# Antibody substitutions at a charged site on a nucleotidyltransferase

An aspartate in a loop between helices marked the site studied here, a surface of mixed charge on a nucleotidyltransferase from candidate-phyla bacteria. The binder was an antibody Fv. All structures and outcomes were computed, with each effect obtained by comparing predicted interfaces, and none was measured.

Target: MNNALESITDDFNKALNRLSEALELAPTRIHKDATIQRFEFCFELSWKTIKLFLNNQGIECKSPRDCFRRAADYGLIDNPARWFDFLDARNLIAHTYNIKTADKIYKKAAIFRKNAQKLLNELKEQ

Starting Fv: VH: QVQLQQSGPGLVKPSGTLSLTCAVSGAFIIRYHRWSWVRQSPGRGLEWIGGIRPRRRPYYSPSLKSRVTMSVDQPKNQFSLHLTSVTAADTAVYYCARLDEGRGYWGQGTLVTVSS VL: DIQLTQSPSSLSVSVGDRVTITCRASQAIDDDLAWYQQKPGKAPKLLLYAGHRHSSGVPSRFSGSGSGTDFTLTISSLQPEDFATYYCQHSDLPRFFGGGTKVEIK

Here is the predicted structure of the unmutated complex.
């Protein structure tokens, strides 16, 4: 159980580093597309890491929204509303991807990186 | 139902130390939340002094860093402010607060006067 | 240091007026900006966070916009209970406040 949490937390850290690298590049169309792909992957790891952490504390959550609410109640994140915005951006990738939505998602990815780093730091202080 | 209740003296002599305590009810002081002190001079604006988490280095406003310390007493569910070498410029209403994104919890405020 | 400059410093307005208050950060702060309302003798009350999101119980006549360096608080139709001082705040560290905007009856 602790080894599984350490493993997914390390994967989350690596994914966040790759997202950060992409965000440092000039915002060409190709670089934005890479950033969006890395955002999607990093986002999935963020809420799954939250889910496993909370489960180890005896708290079950079944969806990204539920996990963000419970993480906020636990104090792992400040407020779930910002994370609901990240979920909406992730859902745009799956359902409505075009140049207009790609630019919107790219902007959210930059904000996500900062918030995901804060979450990762809180998780590591376990 | 989170409530913050302040205590401490309202009068401090110049060169002395301002000391305030904030007692928390309806929540526990745990490592995930940052507990802050904010002050406001009479008729003027709000100034963030700093914030602290249990067992973590506090973050102090750069302008006050050399004179301020904050501490947490987890067993008593309290956190405290100490400001040394006070002058008349430190006369203000002092608030304790937990400034979560989207939620703000504030103490009742304590007027502290620095006067001989 | 991040500095927040509010303008105007005060407003004289009437009930029903549209009120606009601006806050400018000295460097980009993404959407890490909150708006507070404070009445005399009371602790500040959070109105908006993340530049535009309502705190619980905040009326819809309050709205926020902006990101990066330029932020705006708008009261669409001022009510009698809205006469107060308004502060913007950098909601990440350091949590500095703007200088405030006093909204008073004309």
């Amino acid at each position: 159980m602790n080894n599984a949490l350490e493993s997914i937390t390390d994967d989350f850290n690596k994914a966040l580093n790759r997202l950060s690298e992409a965000l440092e590049l000039a915002p060409t169309r190709i670089h934005k597309d890479a950033t969006i792909q890395r955002f999607e992957f990093c986002f999935e790891l963020s809420w799954k890491t939250i889910k496993l952490f909370l489960n180890n504390q005896g708290i079950e959550c079944k969806s990204p929204r539920d996990c963000f609410r419970r993480a906020a109640d636990y104090g792992l994140i400040d407020n779930p509303a910002r994370w609901f915005d990240f979920l909406d951006a992730r859902n745009l990738i799956a359902h409505t991807y075009n140049i207009k939505t790609a630019d919107k998602i790219y902007k959210k990815a930059a904000i996500f990186r900062k918030n995901a780093q804060k979450l990762l730091n809180e998780l590591k202080e376990q | 139902q989170v409530q913050l209740q302040q205590s401490g003296p309202g009068l401090v002599k110049p060169s002395g130390t301002l000391s305030l305590t904030c007692a928390v009810s309806g929540a526990f002081i745990i490592r995930y939340h940052r507990w802050s002190w904010v002050r406001q001079s009479p008729g003027r604006g709000l100034e963030w002094i700093g914030g602290i988490r249990p067992r973590r280095r506090p973050y102090y406003s750069p302008s006050l860093k050399s004179r301020v310390t904050m501490s947490v007493d987890q067993p008593k569910n309290q956190f405290s402010l100490h400001l040394t070498s006070v002058t008349a410029a430190d006369t203000a209403v002092y608030y304790c607060a937990r400034l979560d994104e989207g939620r703000g919890y504030w103490g009742q405020g304590t007027l502290v006067t620095v006067s001989s | 240091d991040i500095q927040l400059t509010q303008s105007p410093s005060s407003l004289s307005v009437s009930v029903g007026d549209r009120v606009t208050i601006t806050c400018r950060a000295s460097q980009a702060i993404d959407d890490d900006l909150a708006w507070y309302q404070q009445k005399p003798g009371k602790a500040p009350k959070l109105l908006l966070y993340a530049g535009h999101r309502h705190s619980s119980g905040v009326p819809s006549r309050f709205s926020g916009s902006g990101s990066g360096t330029d932020f705006t608080l708008t009261i669409s139709s001022l009510q009698p209970e809205d006469f107060a001082t308004y502060y913007c705040q950098h909601s990440d560290l350091p949590r500095f406040f703007g200088g405030g905007t006093k909204v008073e009856i004309k």

Antibody residues are marked VH or VL and numbered sequentially along each chain; unmarked residues belong to the target. Each mutant was compared with the parent sequence, the best design up to that point.

## VH D100S and VL H54R

VH D100 in CDR-H3 lay near the like-charged D78, while VL H54 in CDR-L2 had no persistent target contact. Computed binding went up, and the mutant became the parent sequence. VH S100 only grazed D78 and VL R54 made no lasting contact. Relief of charge repulsion was the likely reason, although neither substitution was tested alone.

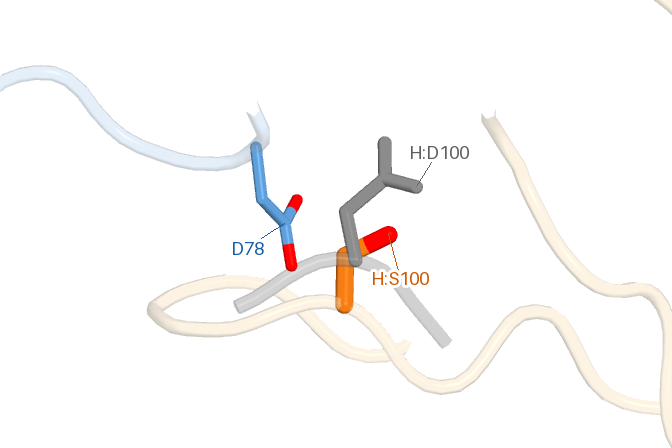
VH D100S beside D78, with the old side chain gray, the new one orange and target residues blue. In every panel, a dashed line is a polar contact in that particular model; the text goes by what most predictions agree on, which may be fewer bonds.

## VH Y32A

VH Y32 in CDR-H1 rested against G75, L76, I77, D78 and E122. Alanine left computed binding about level and was not adopted. It retained G75 and E122 and formed a backbone-to-backbone hydrogen bond with Y74. VH H33 also engaged D73 and Y74, and VL R95 paired with D78. These gains may have offset the lost ring packing and lost hydrogen bonds to Q126 and D78.

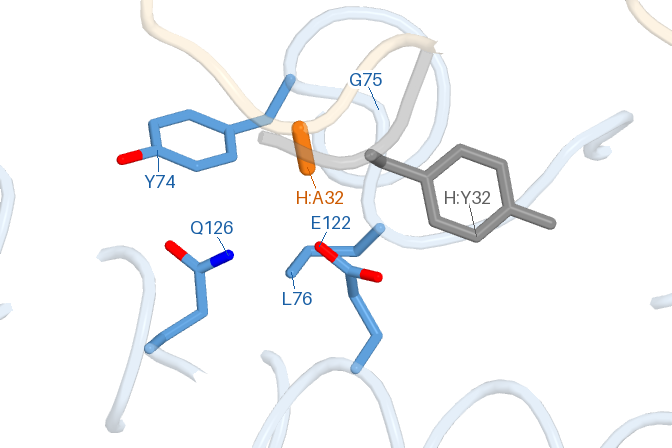
VH Y32A near Y74, G75, L76 and E122, with the old binder overlaid on the new pose.

## VL D30E and Y49D

VL D30 in CDR-L1 formed a salt bridge with K114, and framework residue VL Y49 brushed N79 and A81. The pair was computed to be neutral, so the parent sequence stayed. VL E30 scarcely reached K114, but VL D49 hydrogen-bonded to N79 and VL R95 bridged to D78, suggesting an even trade.

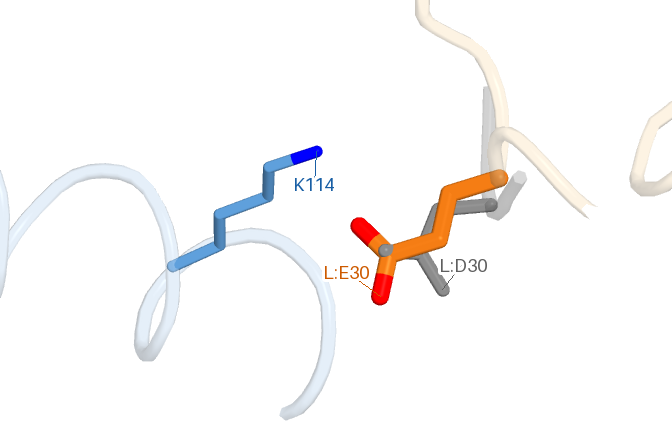
VL D30E beside K114.

## VH G102S and VL D30E

VH G102 in CDR-H3 lightly touched N79, and VL D30 paired with K114. This mutant underperformed badly in silico and was dropped. It could not be placed reliably on the target, so contacts offered no explanation.

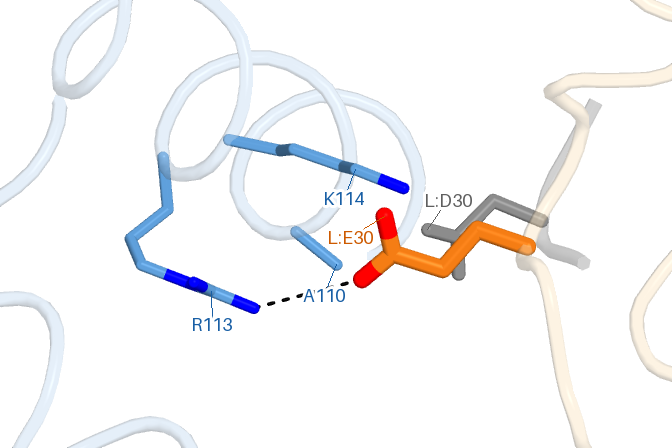
VL D30E near A110, R113 and K114.

## VH Y32A with VL D32E, Y49D and L93T

VH Y32 covered G75 through D78 and E122, and VL D32 in CDR-L1 bridged R82 and K114. VL Y49 skimmed N79 and A81, while VL L93 in CDR-L3 had no regular partner. The combination was predicted to bind more tightly and was carried forward.

The pose shifted, and the longer VL E32 paired with K114 and K118. The VH A32 backbone bond to Y74, the VL D49 bond to N79 and the VH H33 and VL R95 contacts all reappeared. Since these had accompanied neutral results before, the gain may have come from combining them or from the glutamate's reach.

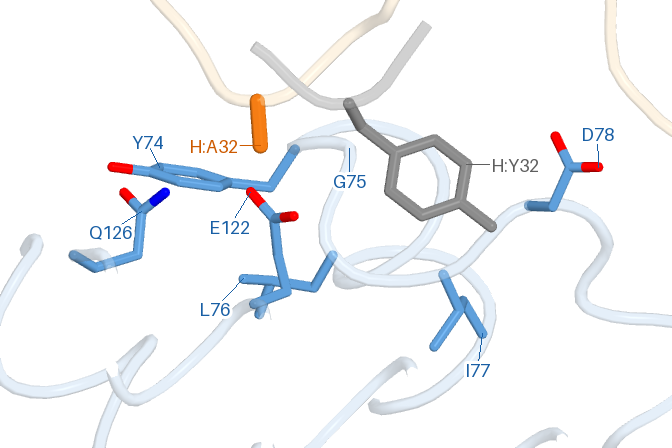
VH Y32A beside the loop from Y74 to D78 and near E122.

## VH R31V, R53K, R55S and S100H

VH R31 in CDR-H1 leaned on Y74. In CDR-H2, VH R53 bridged E122 and E125 and VH R55 grazed Q126, while VH S100 just reached D78. Computed binding fell sharply, and the mutant was discarded. No dependable pose emerged. Reduced positive charge facing an acidic surface, or crowding by histidine at D78, could have contributed.

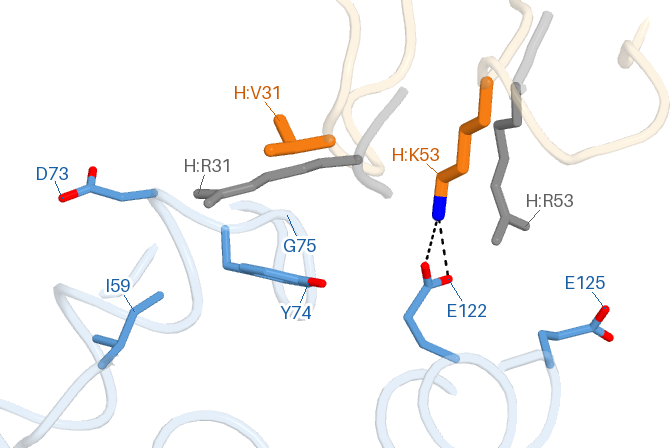
VH R31V and R53K near D73, Y74, E122 and E125.

## VH I30S and G102S

VH I30 in CDR-H1 made no stable contact, and VH G102 sat at the edge of N79. These substitutions were expected to help and entered the parent sequence. VH S30 remained unengaged, but VH S102 hydrogen-bonded to the D78 backbone and packed against N79, plausibly securing CDR-H3 to the target loop. G102S had earlier been part of a much poorer mutant, so its value apparently depended on the surrounding sequence.

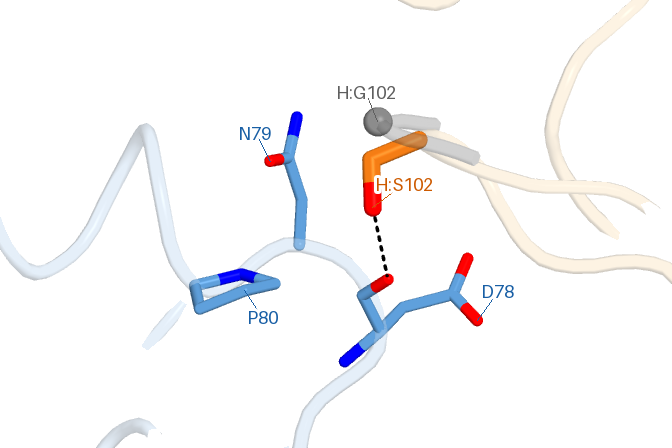
VH G102S beside D78, N79 and P80.

## VH R56P and VL R95L

VH R56 in CDR-H2 lay against E125 and hydrogen-bonded to its backbone, and VL R95 in CDR-L3 formed a salt bridge with D78. The changes were computed to be unfavorable and were not kept. Proline preserved the packing but could not donate the hydrogen bond, and leucine no longer engaged the target. VH R34 also lost its bridge to E122. Losing these polar links to acidic residues probably explained the decline.

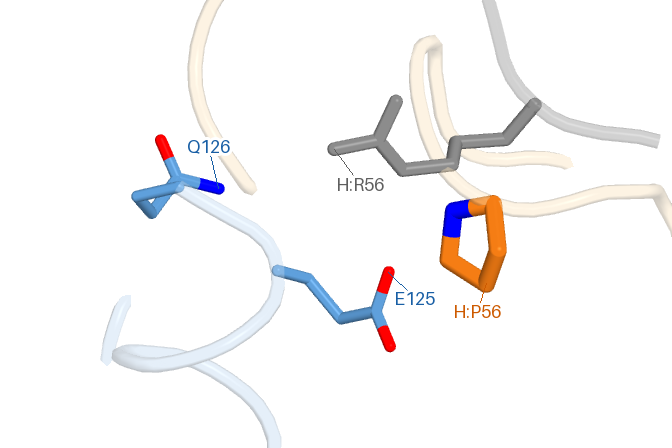
VH R56P beside E125 and Q126.

## VH R31L and R53M

VH R31 contacted Y74, and VH R53 paired with E122 and E125. The mutant was predicted to bind far more weakly and was set aside. Its placement was uncertain, but both replacements removed a positive charge, and methionine could not have maintained salt bridges to the glutamates.

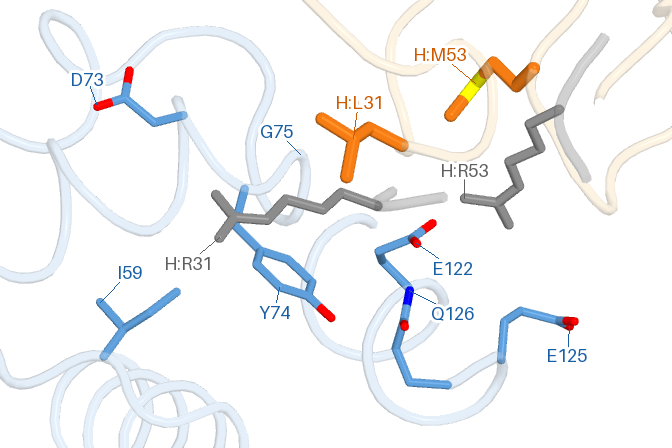
VH R31L and R53M near D73, Y74, E122 and E125.

## VH R34N and S102A with VL D30E and R53Q

VH R34 in CDR-H1 bridged E122, VH S102 held D78 and N79, and VL D30 bridged K114. VL R53 in CDR-L2 touched A81 and paired with D85, close to the like-charged R82. Computed binding dropped steeply, leaving the parent sequence in place. No trustworthy pose was obtained. Removing the arginine charges and the serine hydroxyl together may have cost too many polar interactions.

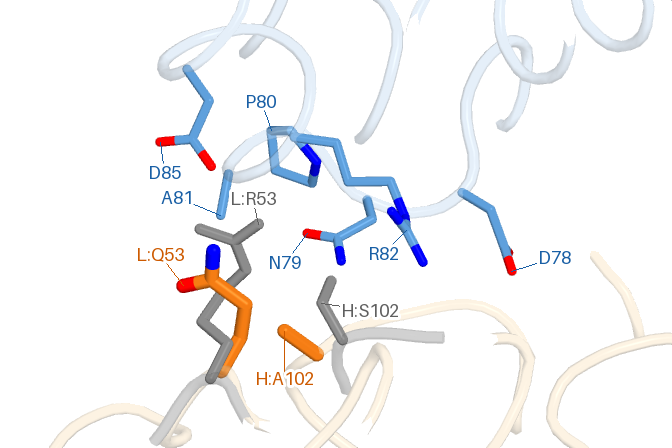
VL R53Q and VH S102A near D78, N79, A81, R82 and D85, with the mutant overlaid on the earlier pose.

## VH A32Y and S100N with VL D30L and R53F

VH A32 contacted Y74, G75 and E122, and VH S100 now hydrogen-bonded to the D78 backbone. VL D30 and VL R53 paired with K114 and D85, respectively. The set was expected to hurt severely and was rejected.

VH Y32 reached target F53 and L76, VL L30 met I111 and K114, and VL F53 lay across A81, R82 and D85. However, the backbone bond to Y74 disappeared, VH N100 only brushed the loop, and VH R53 lost E125. The added packing apparently could not replace the lost hydrogen bonds and salt bridges.

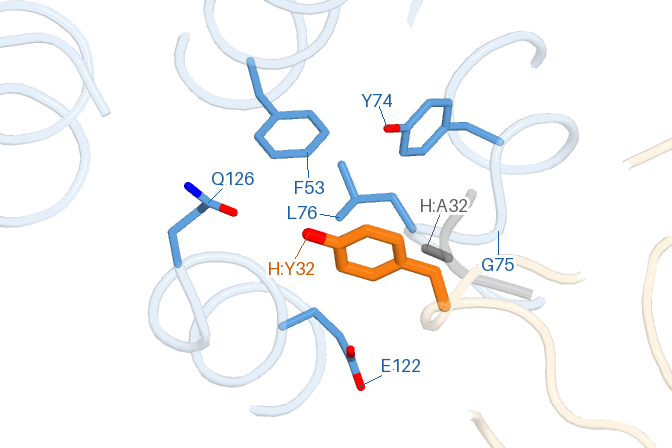
VH A32Y among target F53, Y74, G75, L76 and E122.

## VH A32V and S100H

VH A32 and VH S100 bonded to the backbone at Y74 and D78, respectively. Their replacement was computed to be strongly unfavorable, and the parent sequence stood. Without a reliable pose the cause remained unclear, though branched valine or bulkier histidine may have obstructed a close approach to the loop.

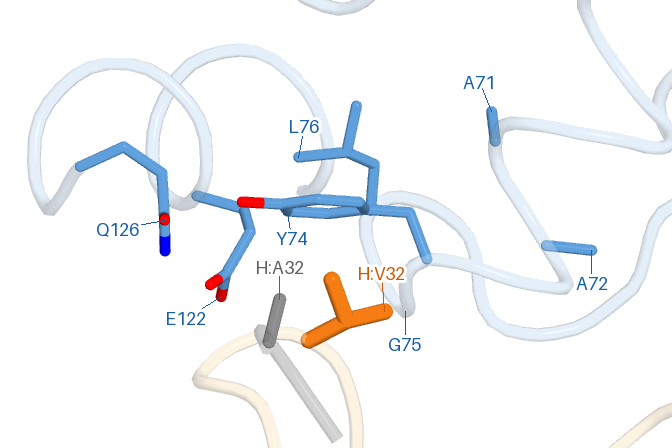
VH A32V near Y74, G75, L76 and E122, with the mutant overlaid on the earlier pose.

## VH R103N

VH R103 in CDR-H3 had no sustained contact with the target. The asparagine mutant outperformed the parent sequence in silico and replaced it. VH N103 was equally unengaged, so contacts did not explain the gain.

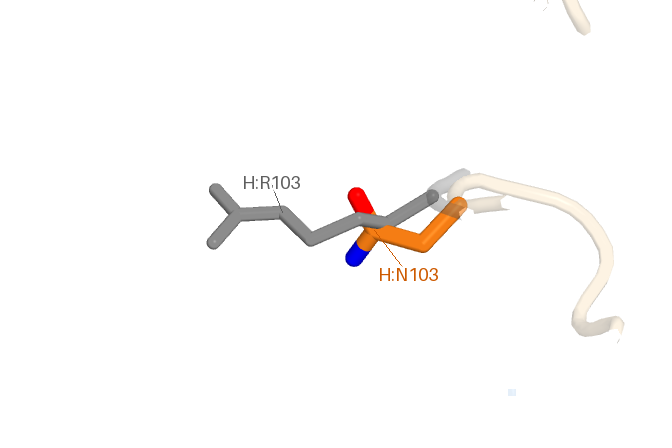
VH R103N, with no target residue close enough to be drawn.

## VH R53K and VL D30W

VH R53 bridged E122 and E125, and VL D30 bridged K114. Computed binding rose, and both substitutions were retained. Lysine preserved the pairing with the glutamates, while tryptophan packed against A110 and K114. VH R31 gained a salt bridge to D73, and VH R34 lost its bridge to E122. The broad ring may have compensated for the lost aspartate charge, but its contribution was not isolated.

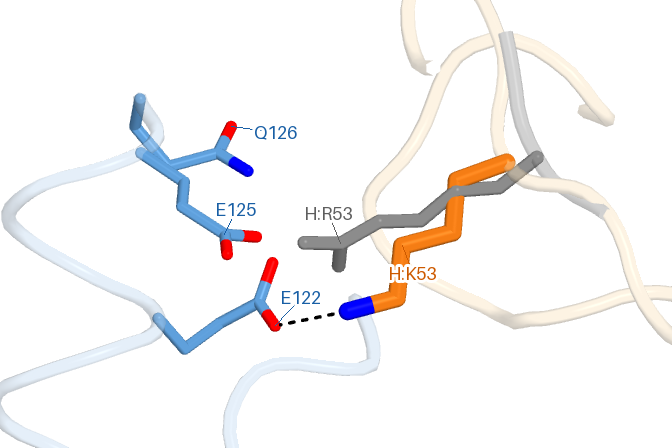
VH R53K beside E122, E125 and Q126.

## The best design and what the predictions favored

That last mutant was the best overall, with a confidently modelled interface and far better predicted binding than the start. It carried VH I30S, Y32A, R53K, D100S, G102S and R103N, with VL D30W, D32E, Y49D, H54R and L93T.

Final Fv: VH: QVQLQQSGPGLVKPSGTLSLTCAVSGAFISRAHRWSWVRQSPGRGLEWIGGIKPRRRPYYSPSLKSRVTMSVDQPKNQFSLHLTSVTAADTAVYYCARLSESNGYWGQGTLVTVSS VL: DIQLTQSPSSLSVSVGDRVTITCRASQAIWDELAWYQQKPGKAPKLLLDAGHRRSSGVPSRFSGSGSGTDFTLTISSLQPEDFATYYCQHSDTPRFFGGGTKVEIK

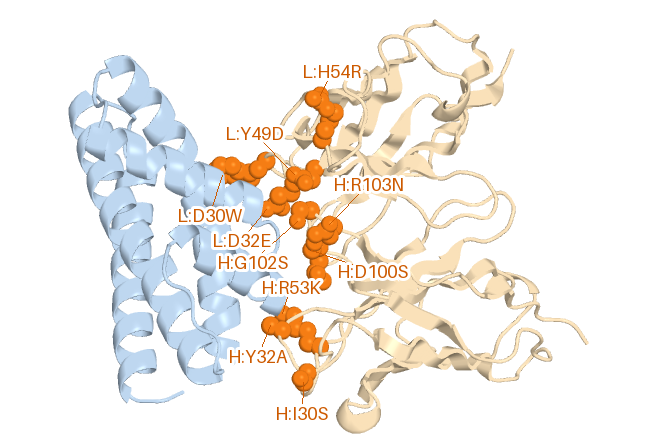
The final complex, with the target pale blue, the binder pale orange and side chains differing from the start as orange spheres.

The predictions favored small residues against the target loop: alanine at VH 32, whose backbone bonded to Y74, and serines at VH 100 and 102, which bonded to the D78 backbone. VH H33 and VL D49 added hydrogen bonds to D73 and N79.

Around this loop, they favored complementary charge. Basic residues at VH 31, VH 53, VL 53 and VL 95 met D73, E122/E125, D85 and D78, respectively, while VH R56 held the E125 backbone. Acidic VH E101 and VL D31 met R82, and VL E32 and VL D92 served the K114/K118 patch. VL 30 accommodated a large aromatic residue against A110 and K114.

Because most substitutions were tested in groups, the cautions remained inferences. The predictions argued against an acid or a residue larger than serine at VH 100, and against replacing the arginines that faced acidic target residues with uncharged side chains.